# Reading a nanobody interface, substitution by substitution

Target, a nuclear transport factor 2 family protein from Streptomyces: MSTSAPHRPLTTAEVIDRFNQVFQQHDPSGLAALVADDCVMEGVSPAPDGSRVEGAEDCVRFWAELATDAANTFEIEDVLVAGELSVIRWRFVFGSGDKDYVRCVNVMRVENGLITEACGYAKTA

Starting binder, a 115-residue nanobody (VHH): QLQLVESGGGLVQAGGSMRLSCAASRNLTGYVVGWHRQAPGKQRELVAKIFFDKTDYADSVKGRFTISRDNTKNTVYLQMNSLKVEDTAVYYCAALFAFPPLEYWGQGTQVTVSS

Computed backbone of the complex, before any changes:
């Protein structure tokens, strides 16, 4: 007798919640488990296309370094999930002044419980 | 706030070499770090940039200049070889965080190439 049930991958909402917790808690320890081997991240800067990070190792390294900087605060404004896509509206707070923040959007695709794409956008001055 | 301090500029003979340093007050992982220069009467131009292991150079400096980083020292370098009089400029270090986007500039360091 030999059977095993397939394990259910995390839903997009579950992946994004865990991803956001990495930044909110400054704790990247669970991050690699959320990221697909072929993940691509595109940043906001420089114009016109932003910097491109390819592959799980480099994407995790980028996000981990961002997450572990305890001087900054990551405030979630809203999360929209539609199928495999998520749009995260968030505020990156980098100082104590009342204008020391940047409002950002991270568009992410999650396939089979793993992040495969992330594309960043931000408000300008 | 991220602070950047350039050093290593000065006077050098044409054909000589010089290394500029850009020391940061904290880790530069996630930043696109660039060297820019502004010659008298000209607009500031990007000379070289580095992001992770990817580098890019202005055509005028390819093969002569090398950008590199040492993350243990929070420092980015510009090695300038085969210097020409037209490389005379104030050289600035800039760091631009890829996402979220934050931009920081150093004060600049003068490089003067004499014939």
């Amino acid at each position: 007798m030999s059977t095993s049930a397939p394990h259910r991958p995390l839903t997009t909402a579950e992946v994004i919640d865990r991803f956001n917790q990495v930044f909110q808690q400054h704790d990247p320890s669970g991050l690699a488990a959320l990221v697909a081997d072929d993940c691509v991240m595109e940043g906001v800067s420089p114009a016109p296309d932003g910097s491109r990070v390819e592959g799980a190792e480099d994407c995790v390294r980028f996000w981990a370094e961002l997450a572990t900087d305890a001087a900054n605060t990551f405030e979630i404004e809203d999360v929209l999930v539609a199928g495999e896509l998520s749009v995260i509206r968030w505020r990156f707070v980098f100082g104590s002044g009342d204008k020391d923040y940047v409002r950002c959007v991270n568009v992410m695709r999650v396939e089979n419980g793993l992040i495969t794409e992330a594309c960043g956008y931000a408000k300008t001055a | 706030q991220l602070q950047l301090v350039e050093s290593g500029g000065g006077l050098v003979q044409a054909g000589g070499s010089m290394r500029l340093s850009c020391a940061a007050s904290r880790n530069l992982t996630g930043y696109v770090v660039g060297w820019h220069r502004q010659a008298p009467g000209k607009q500031r131009e990007l000379v070289a940039k580095i992001f992770f292991d990817k580098t890019d150079y202005a055509d005028s400096v390819k093969g002569r200049f090398t950008i590199s980083r040492d993350n243990t020292k929070n420092t980015v370098y510009l090695q300038m070889n085969s210097l020409k009089v037209e490389d005379t400029a104030v050289y600035y270090c800039a760091a631009l965080f890829a996402f979220p986007p934050l931009e920081y500039w150093g004060q600049g360091t003068q490089v003067t190439v004499s014939s």

The target site combines helices, strands and loops. The binder's CDR3 loop meets hydrophobic target residues, including F62, L66, W90 and F92, and the backbone of target V44 and S45. CDR2 lies against target V53, D58, R61 and F62, while CDR1 reaches target E65. Numbering runs sequentially along each chain and follows no antibody scheme.

All structures and binding effects here are computed, not measured in a laboratory. Each round makes substitutions in the binder and is compared with the template, the best design so far.

## Round 1: G30P/P100I

Binder G30 in CDR1 only grazes target F62, while binder P100 in CDR3 rests against target L66, W90 and F92. By your best estimate, does G30P/P100I strengthen, weaken or preserve binding?

Prediction: Strengthens it greatly, by this estimate. Both substitutions enter the template.

P30 meets target F62 and E65, and I100 meets target F92 and V102. Nearby, binder F97 trades target F62 for F92, and binder F99 leaves target G43 and V44 for L66 and F92. Proline may stiffen CDR1 and isoleucine may reseat CDR3, but their contributions cannot be separated.

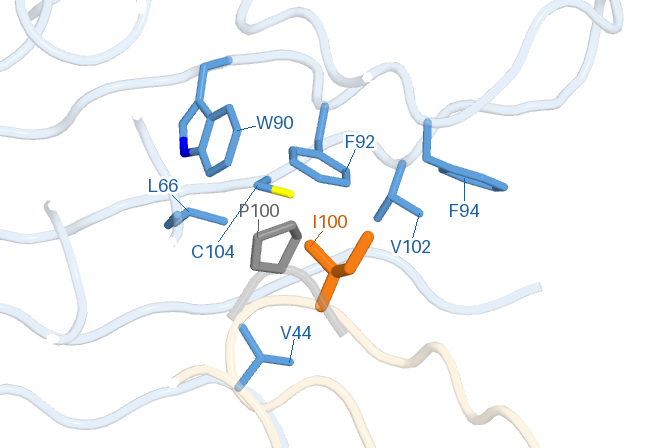
P100I, with the old side chain gray, the new one orange and target residues, including L66, W90, F92 and V102, blue. Each close-up shows one of several predicted models, with close polar atoms joined by dashes; the description keeps to bonds found in a majority of the models.

## Round 2: F52Y

Binder F52 in CDR2 lies against target V53, D58 and F62. Should F52Y be avoided?

Prediction: No, it is expected to boost binding. Y52 joins the template.

Tyrosine keeps those contacts and adds hydrogen bonds to the backbone of target D58 and F62. Its hydroxyl probably helps secure the ring against the helix.

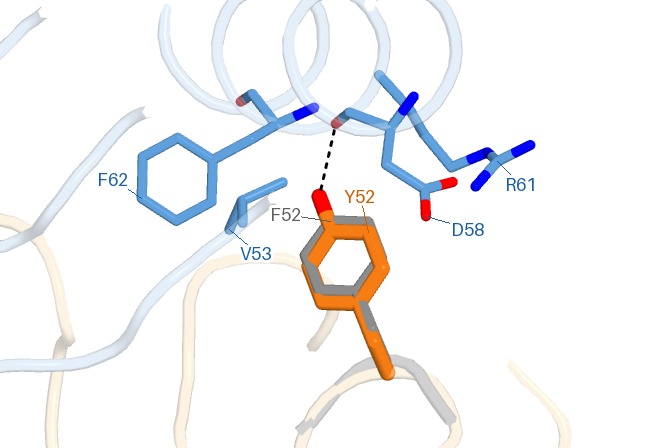
F52Y beside target V53, D58, R61 and F62.

## Round 3: A98Q

Binder A98 in CDR3 touches target F62, and its backbone hydrogen-bonds to that of target V44 and S45. Is the effect of A98Q on affinity enhancing, neutral or detrimental?

Prediction: Strongly detrimental, as modelled. The template keeps A98.

Glutamine retains the backbone pairing with target V44, hydrogen-bonds to target S45 and S51, and touches target S51 and F62. Binder P30 loses target E65. Despite the added bonding, the longer side chain probably crowds a space suited to alanine.

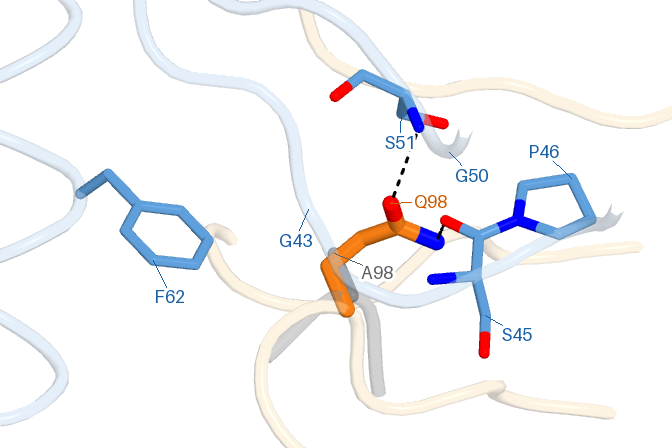
A98Q among target S45, P46, S51 and F62.

## Round 4: T29N/F99Y

Binder T29 in CDR1 touches target R61, and binder F99 in CDR3 sits among target F62, L66 and W90. Would you expect T29N/F99Y to strengthen, weaken or preserve binding?

Prediction: Weakens it sharply, by this estimate. Neither substitution is kept.

N29 hydrogen-bonds to target E65. Y99 keeps the ring's partners, reaches target M41 and hydrogen-bonds to target N106. Binder N27 and P30 lose target E65, and binder Y52 loses target V53. The extra hydroxyl may overfill a hydrophobic pocket, though either substitution could be responsible.

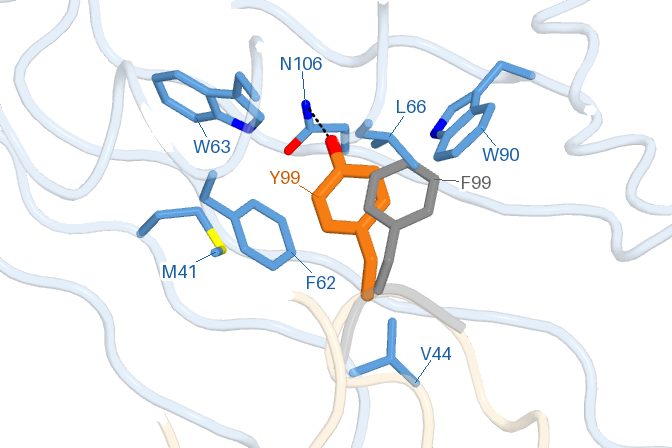
F99Y among target M41, F62, L66, W90 and N106.

## Round 5: F97L

Binder F97 in CDR3 leans on target L66 and F92. Should F97L be avoided?

Prediction: Not necessarily; its computed effect is neutral. F97 stays.

Leucine reaches the same partners, and binder P101 gains contact with target V44. This patch seems to accept hydrophobic bulk with or without a ring.

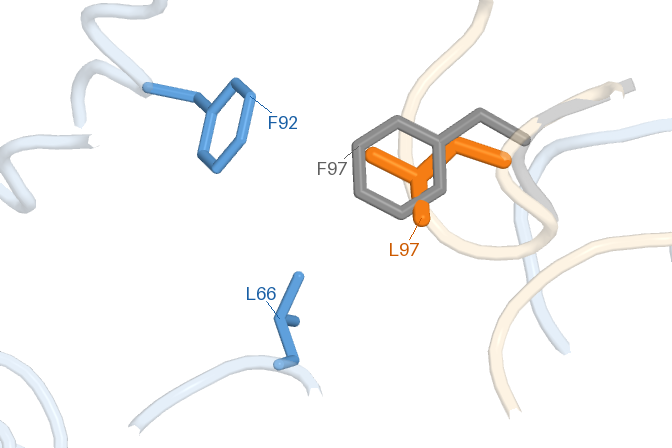
F97L beside target L66 and F92.

## Round 6: V32L

Binder V32 in CDR1 only brushes target P46 and S51. How would you classify V32L: enhancing, neutral or detrimental?

Prediction: Neutral for modelled affinity. The template keeps V32.

The longer leucine settles against target P46, but this contact may be too peripheral to matter.

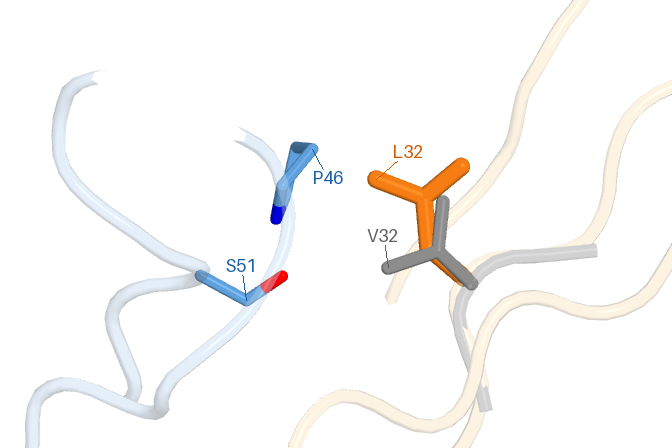
V32L near target P46 and S51.

## Round 7: T29L

Binder T29 rests against target R61. Does T29L strengthen, weaken or preserve binding?

Prediction: Preserves it, by this estimate. T29 stays.

Leucine also meets target R61, which suggests that threonine's hydroxyl is dispensable here.

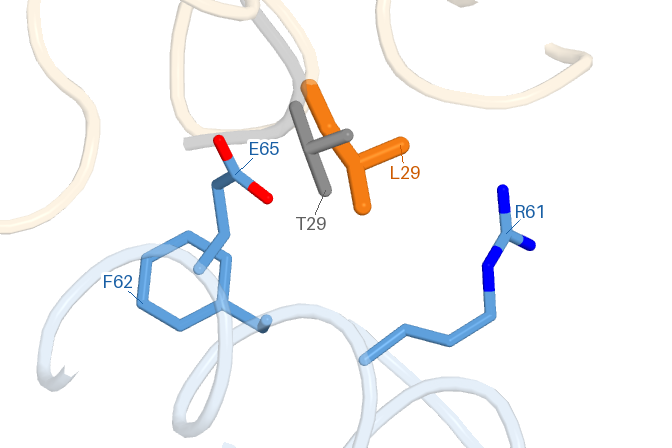
T29L near target R61, F62 and E65.

## Round 8: N27D

Binder N27 in CDR1 touches target E65. Should N27D be avoided?

Prediction: Yes, predicted binding drops. The template keeps N27.

Aspartate still touches target E65 but brings a negative charge close to that glutamate. Because the shape hardly changes, repulsion is the likely cause.

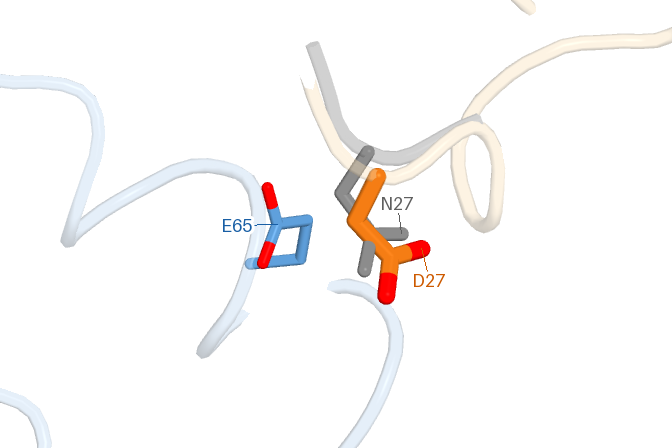
N27D beside target E65.

## Round 9: F99V

Binder F99 contacts target F62, L66 and W90. Is F99V enhancing, neutral or detrimental for affinity?

Prediction: Enhancing, as computed. V99 enters the template.

Valine keeps the same hydrophobic partners, although binder P30 loses target E65 and binder P101 loses target A122. The contacts alone do not explain the gain; a compact side chain may fit with less strain.

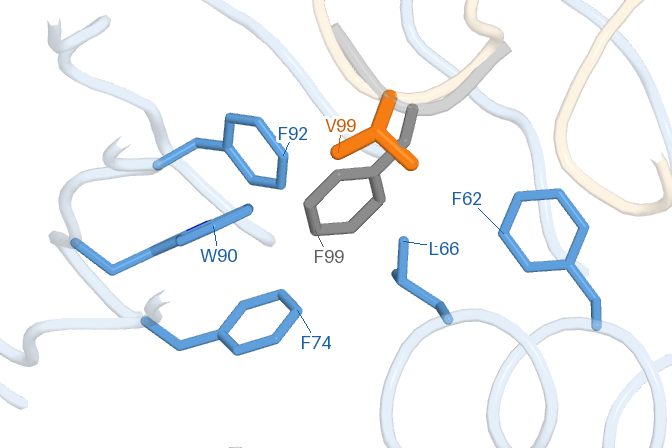
F99V among target F62, L66, F74, W90 and F92.

## Round 10: K54D

Binder K54 in CDR2 hydrogen-bonds to the backbone of target R52. By your best estimate, does K54D strengthen, weaken or preserve binding?

Prediction: Preserves it, by this estimate. K54 stays.

Aspartate makes no lasting contact with the target. The lysine's hydrogen bond appears to be worth little, perhaps because water can replace it.

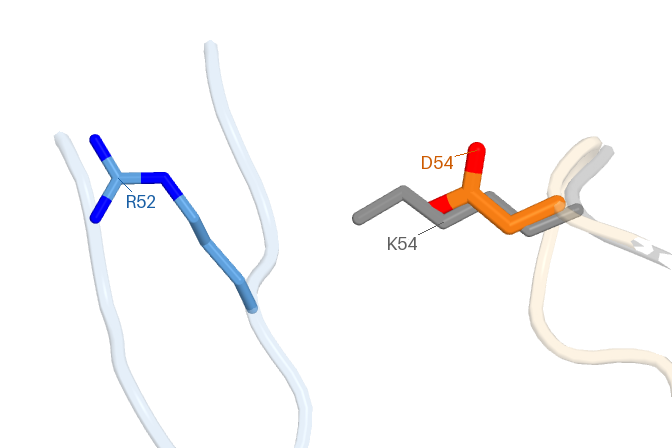
K54D near target R52.

## Round 11: P30I

Binder P30 now rests on target F62. Should P30I be avoided?

Prediction: Not necessarily; it is modelled as neutral. The template keeps P30.

Isoleucine spans target F62, E65 and L66, while binder R26 loses its packing against target D69. The gain and the loss may offset each other.

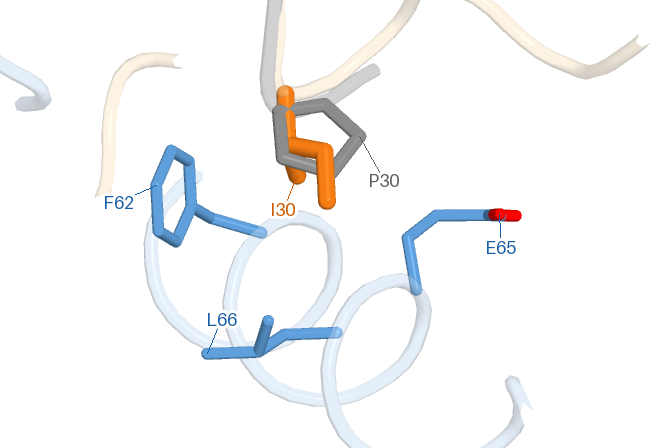
P30I against target F62, E65 and L66.

## Round 12: P30Y

Binder P30 again starts in contact with target F62. How would you classify P30Y: enhancing, neutral or detrimental?

Prediction: Neutral for computed affinity. P30 stays.

Tyrosine covers target F62, E65 and L66 and hydrogen-bonds to target D69 and N72. Binder N27 gains a hydrogen bond to target E65, while binder R26 loses its packing against target D69. The new polar contacts may only repay the cost of displacing water.

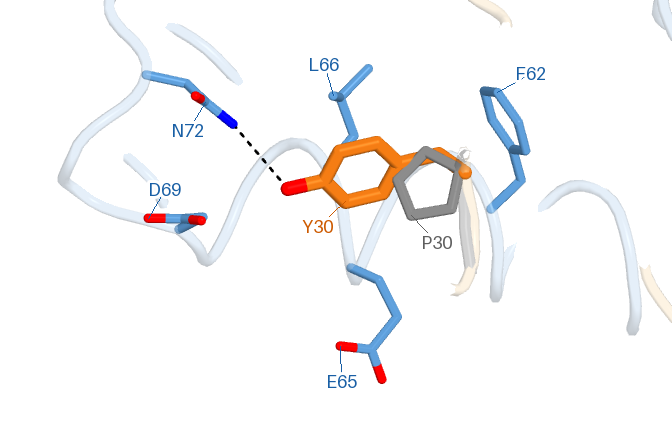
P30Y with target F62, E65, L66, D69 and N72.

## Round 13: Y52T

Binder Y52 lies against target V53, D58, R61 and F62, hydrogen-bonding to the backbone of D58 and F62. Would you expect Y52T to strengthen, weaken or preserve binding?

Prediction: Weakens it, by this estimate. The template keeps Y52.

Threonine only skims target V53. It has a hydroxyl too, but seems too short to reach the helix or replace the ring's packing.

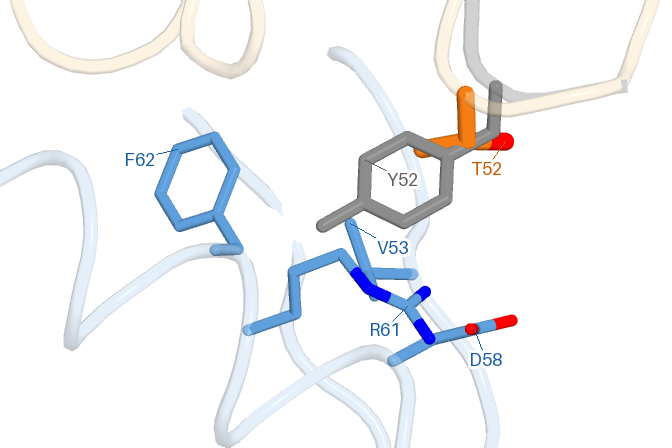
Y52T near target V53, D58, R61 and F62.

## Round 14: K54E

Binder K54 donates a hydrogen bond to the backbone of target R52. Should K54E be avoided?

Prediction: Not necessarily; expected binding is about the same. K54 stays.

Glutamate finds no stable partner, not even a salt bridge to target R52. As with aspartate, reversing the charge seems to matter little here.

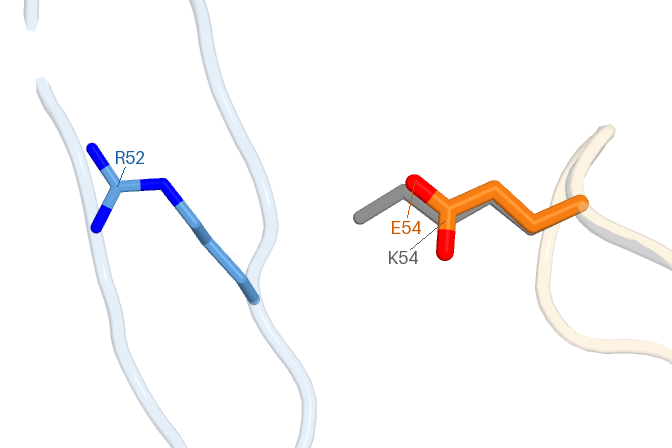
K54E near target R52.

## Round 15: T29V

In the current template, binder T29 touches target E65. Is T29V enhancing, neutral or detrimental for affinity?

Prediction: Neutral, as modelled. The template keeps T29.

Valine touches both target R61 and E65. It closely matches threonine in shape, and extra contact with flexible, charged side chains probably adds little.

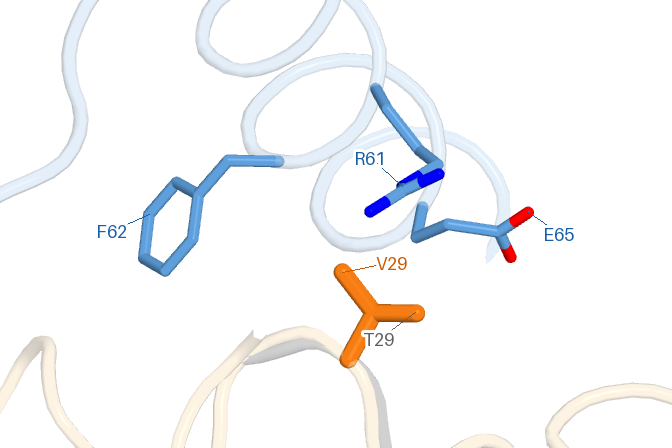
T29V near target R61, F62 and E65.

## Round 16: Y52W

Binder Y52 fits against target V53, D58, R61 and F62 and bonds to the helix backbone. Does Y52W strengthen, weaken or preserve binding?

Prediction: Weakens it greatly, by this estimate. Y52 stays.

Tryptophan keeps the same neighbours and hydrogen-bonds to target D58, but the backbone bonds disappear. Binder K54 loses its bond to target R52, binder R26 its packing against target D69, and binder N27 exchanges packing for a hydrogen bond at target E65. The larger ring probably forces the loops to shift.

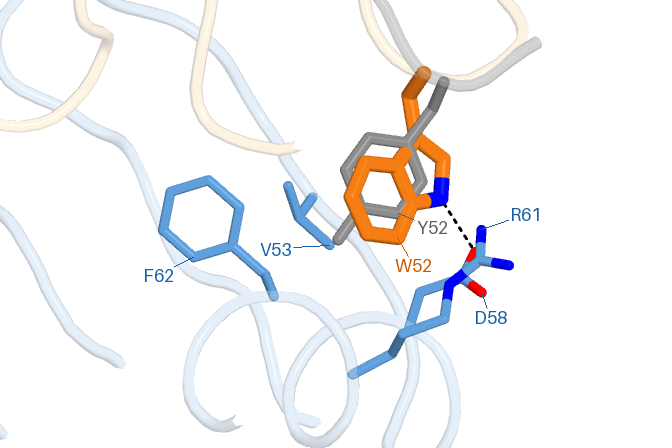
Y52W against target V53, D58, R61 and F62.

## Round 17: Y52E/V99L

Binder Y52 contacts target V53, D58, R61 and F62, while binder V99 contacts target F62, L66 and W90. Should Y52E/V99L be avoided?

Prediction: Yes, computed binding drops steeply. Neither substitution is kept.

E52 forms a salt bridge with target R61, but gives up the ring's contacts and sits near the like charge of target D58. L99 keeps target L66 and W90 but loses F62. Lost packing and repulsion plausibly outweigh the salt bridge, though each substitution's share is unknown.

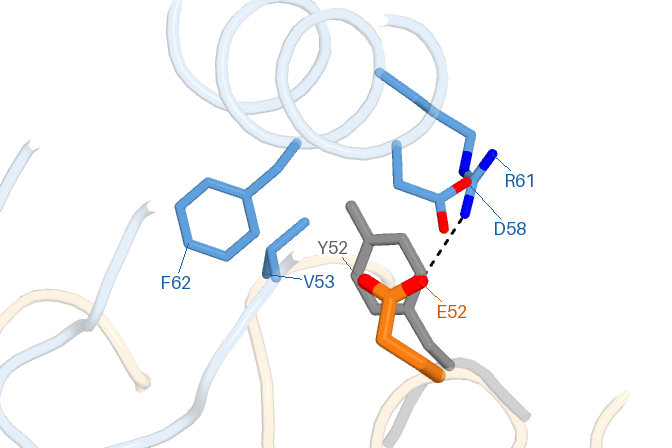
Y52E beside target V53, D58, R61 and F62.

## Round 18: T29I/Y52F

Binder T29 touches target E65, and binder Y52 meets target V53, D58, R61 and F62, with hydrogen bonds to the helix backbone. Is T29I/Y52F enhancing, neutral or detrimental?

Prediction: Neutral for modelled affinity. The template is unchanged.

I29 touches target R61 and E65, and binder P30 regains target E65. F52 keeps target V53, D58 and F62 but loses R61 and the hydrogen bonds. Since tyrosine outperforms phenylalanine in round 2, the added CDR1 packing may compensate, though T29I is not tested alone.

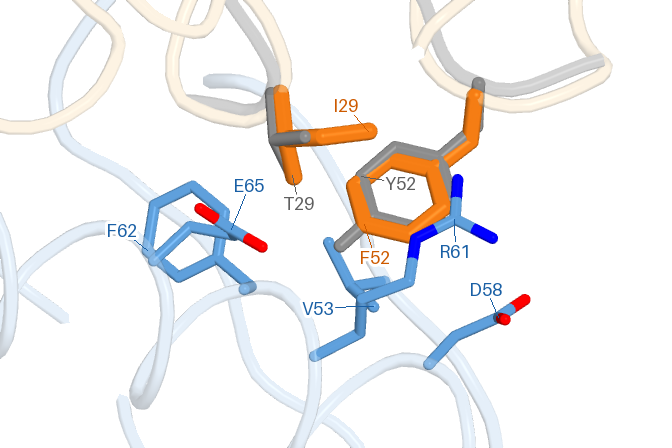
T29I/Y52F with target V53, D58, R61, F62 and E65.

## What the target wants

The best design carries G30P/F52Y/F99V/P100I. It is predicted to bind far better than the start, and its interface is modelled with confidence.

Its sequence: QLQLVESGGGLVQAGGSMRLSCAASRNLTPYVVGWHRQAPGKQRELVAKIFYDKTDYADSVKGRFTISRDNTKNTVYLQMNSLKVEDTAVYYCAALFAVIPLEYWGQGTQVTVSS

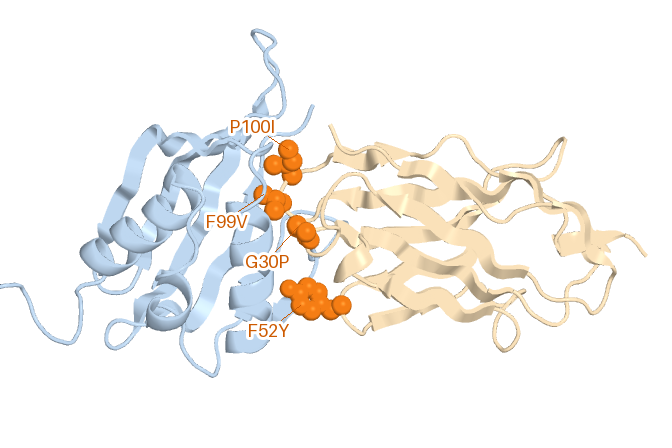
The whole final complex, with the target pale blue, the binder pale orange and side chains that differ from the start shown as orange spheres.

The predictions favor a hydrophobic CDR3 against target F62, L66, W90 and F92. On the binder, that means phenylalanine or leucine at 97, compact valine at 99, and small alanine at 98, whose backbone pairs with target V44 and S45. Isoleucine at 100 and proline at 30 are favored as a pair. In CDR2, position 52 does best with tyrosine, which both packs against the target helix and bonds to its backbone; phenylalanine keeps pace when accompanied by T29I.

Binder positions 29, 32 and 54 tolerate the single substitutions tried, and isoleucine or tyrosine can replace P30, but extra contacts there bring no predicted gain. The predictions argue against glutamine at 98, a short or oversized side chain at 52, and a negative charge at 27 beside target E65. They also disfavor the pairs T29N/F99Y and Y52E/V99L. Overall, side chains of fitting size and charge appear to matter more than added contacts.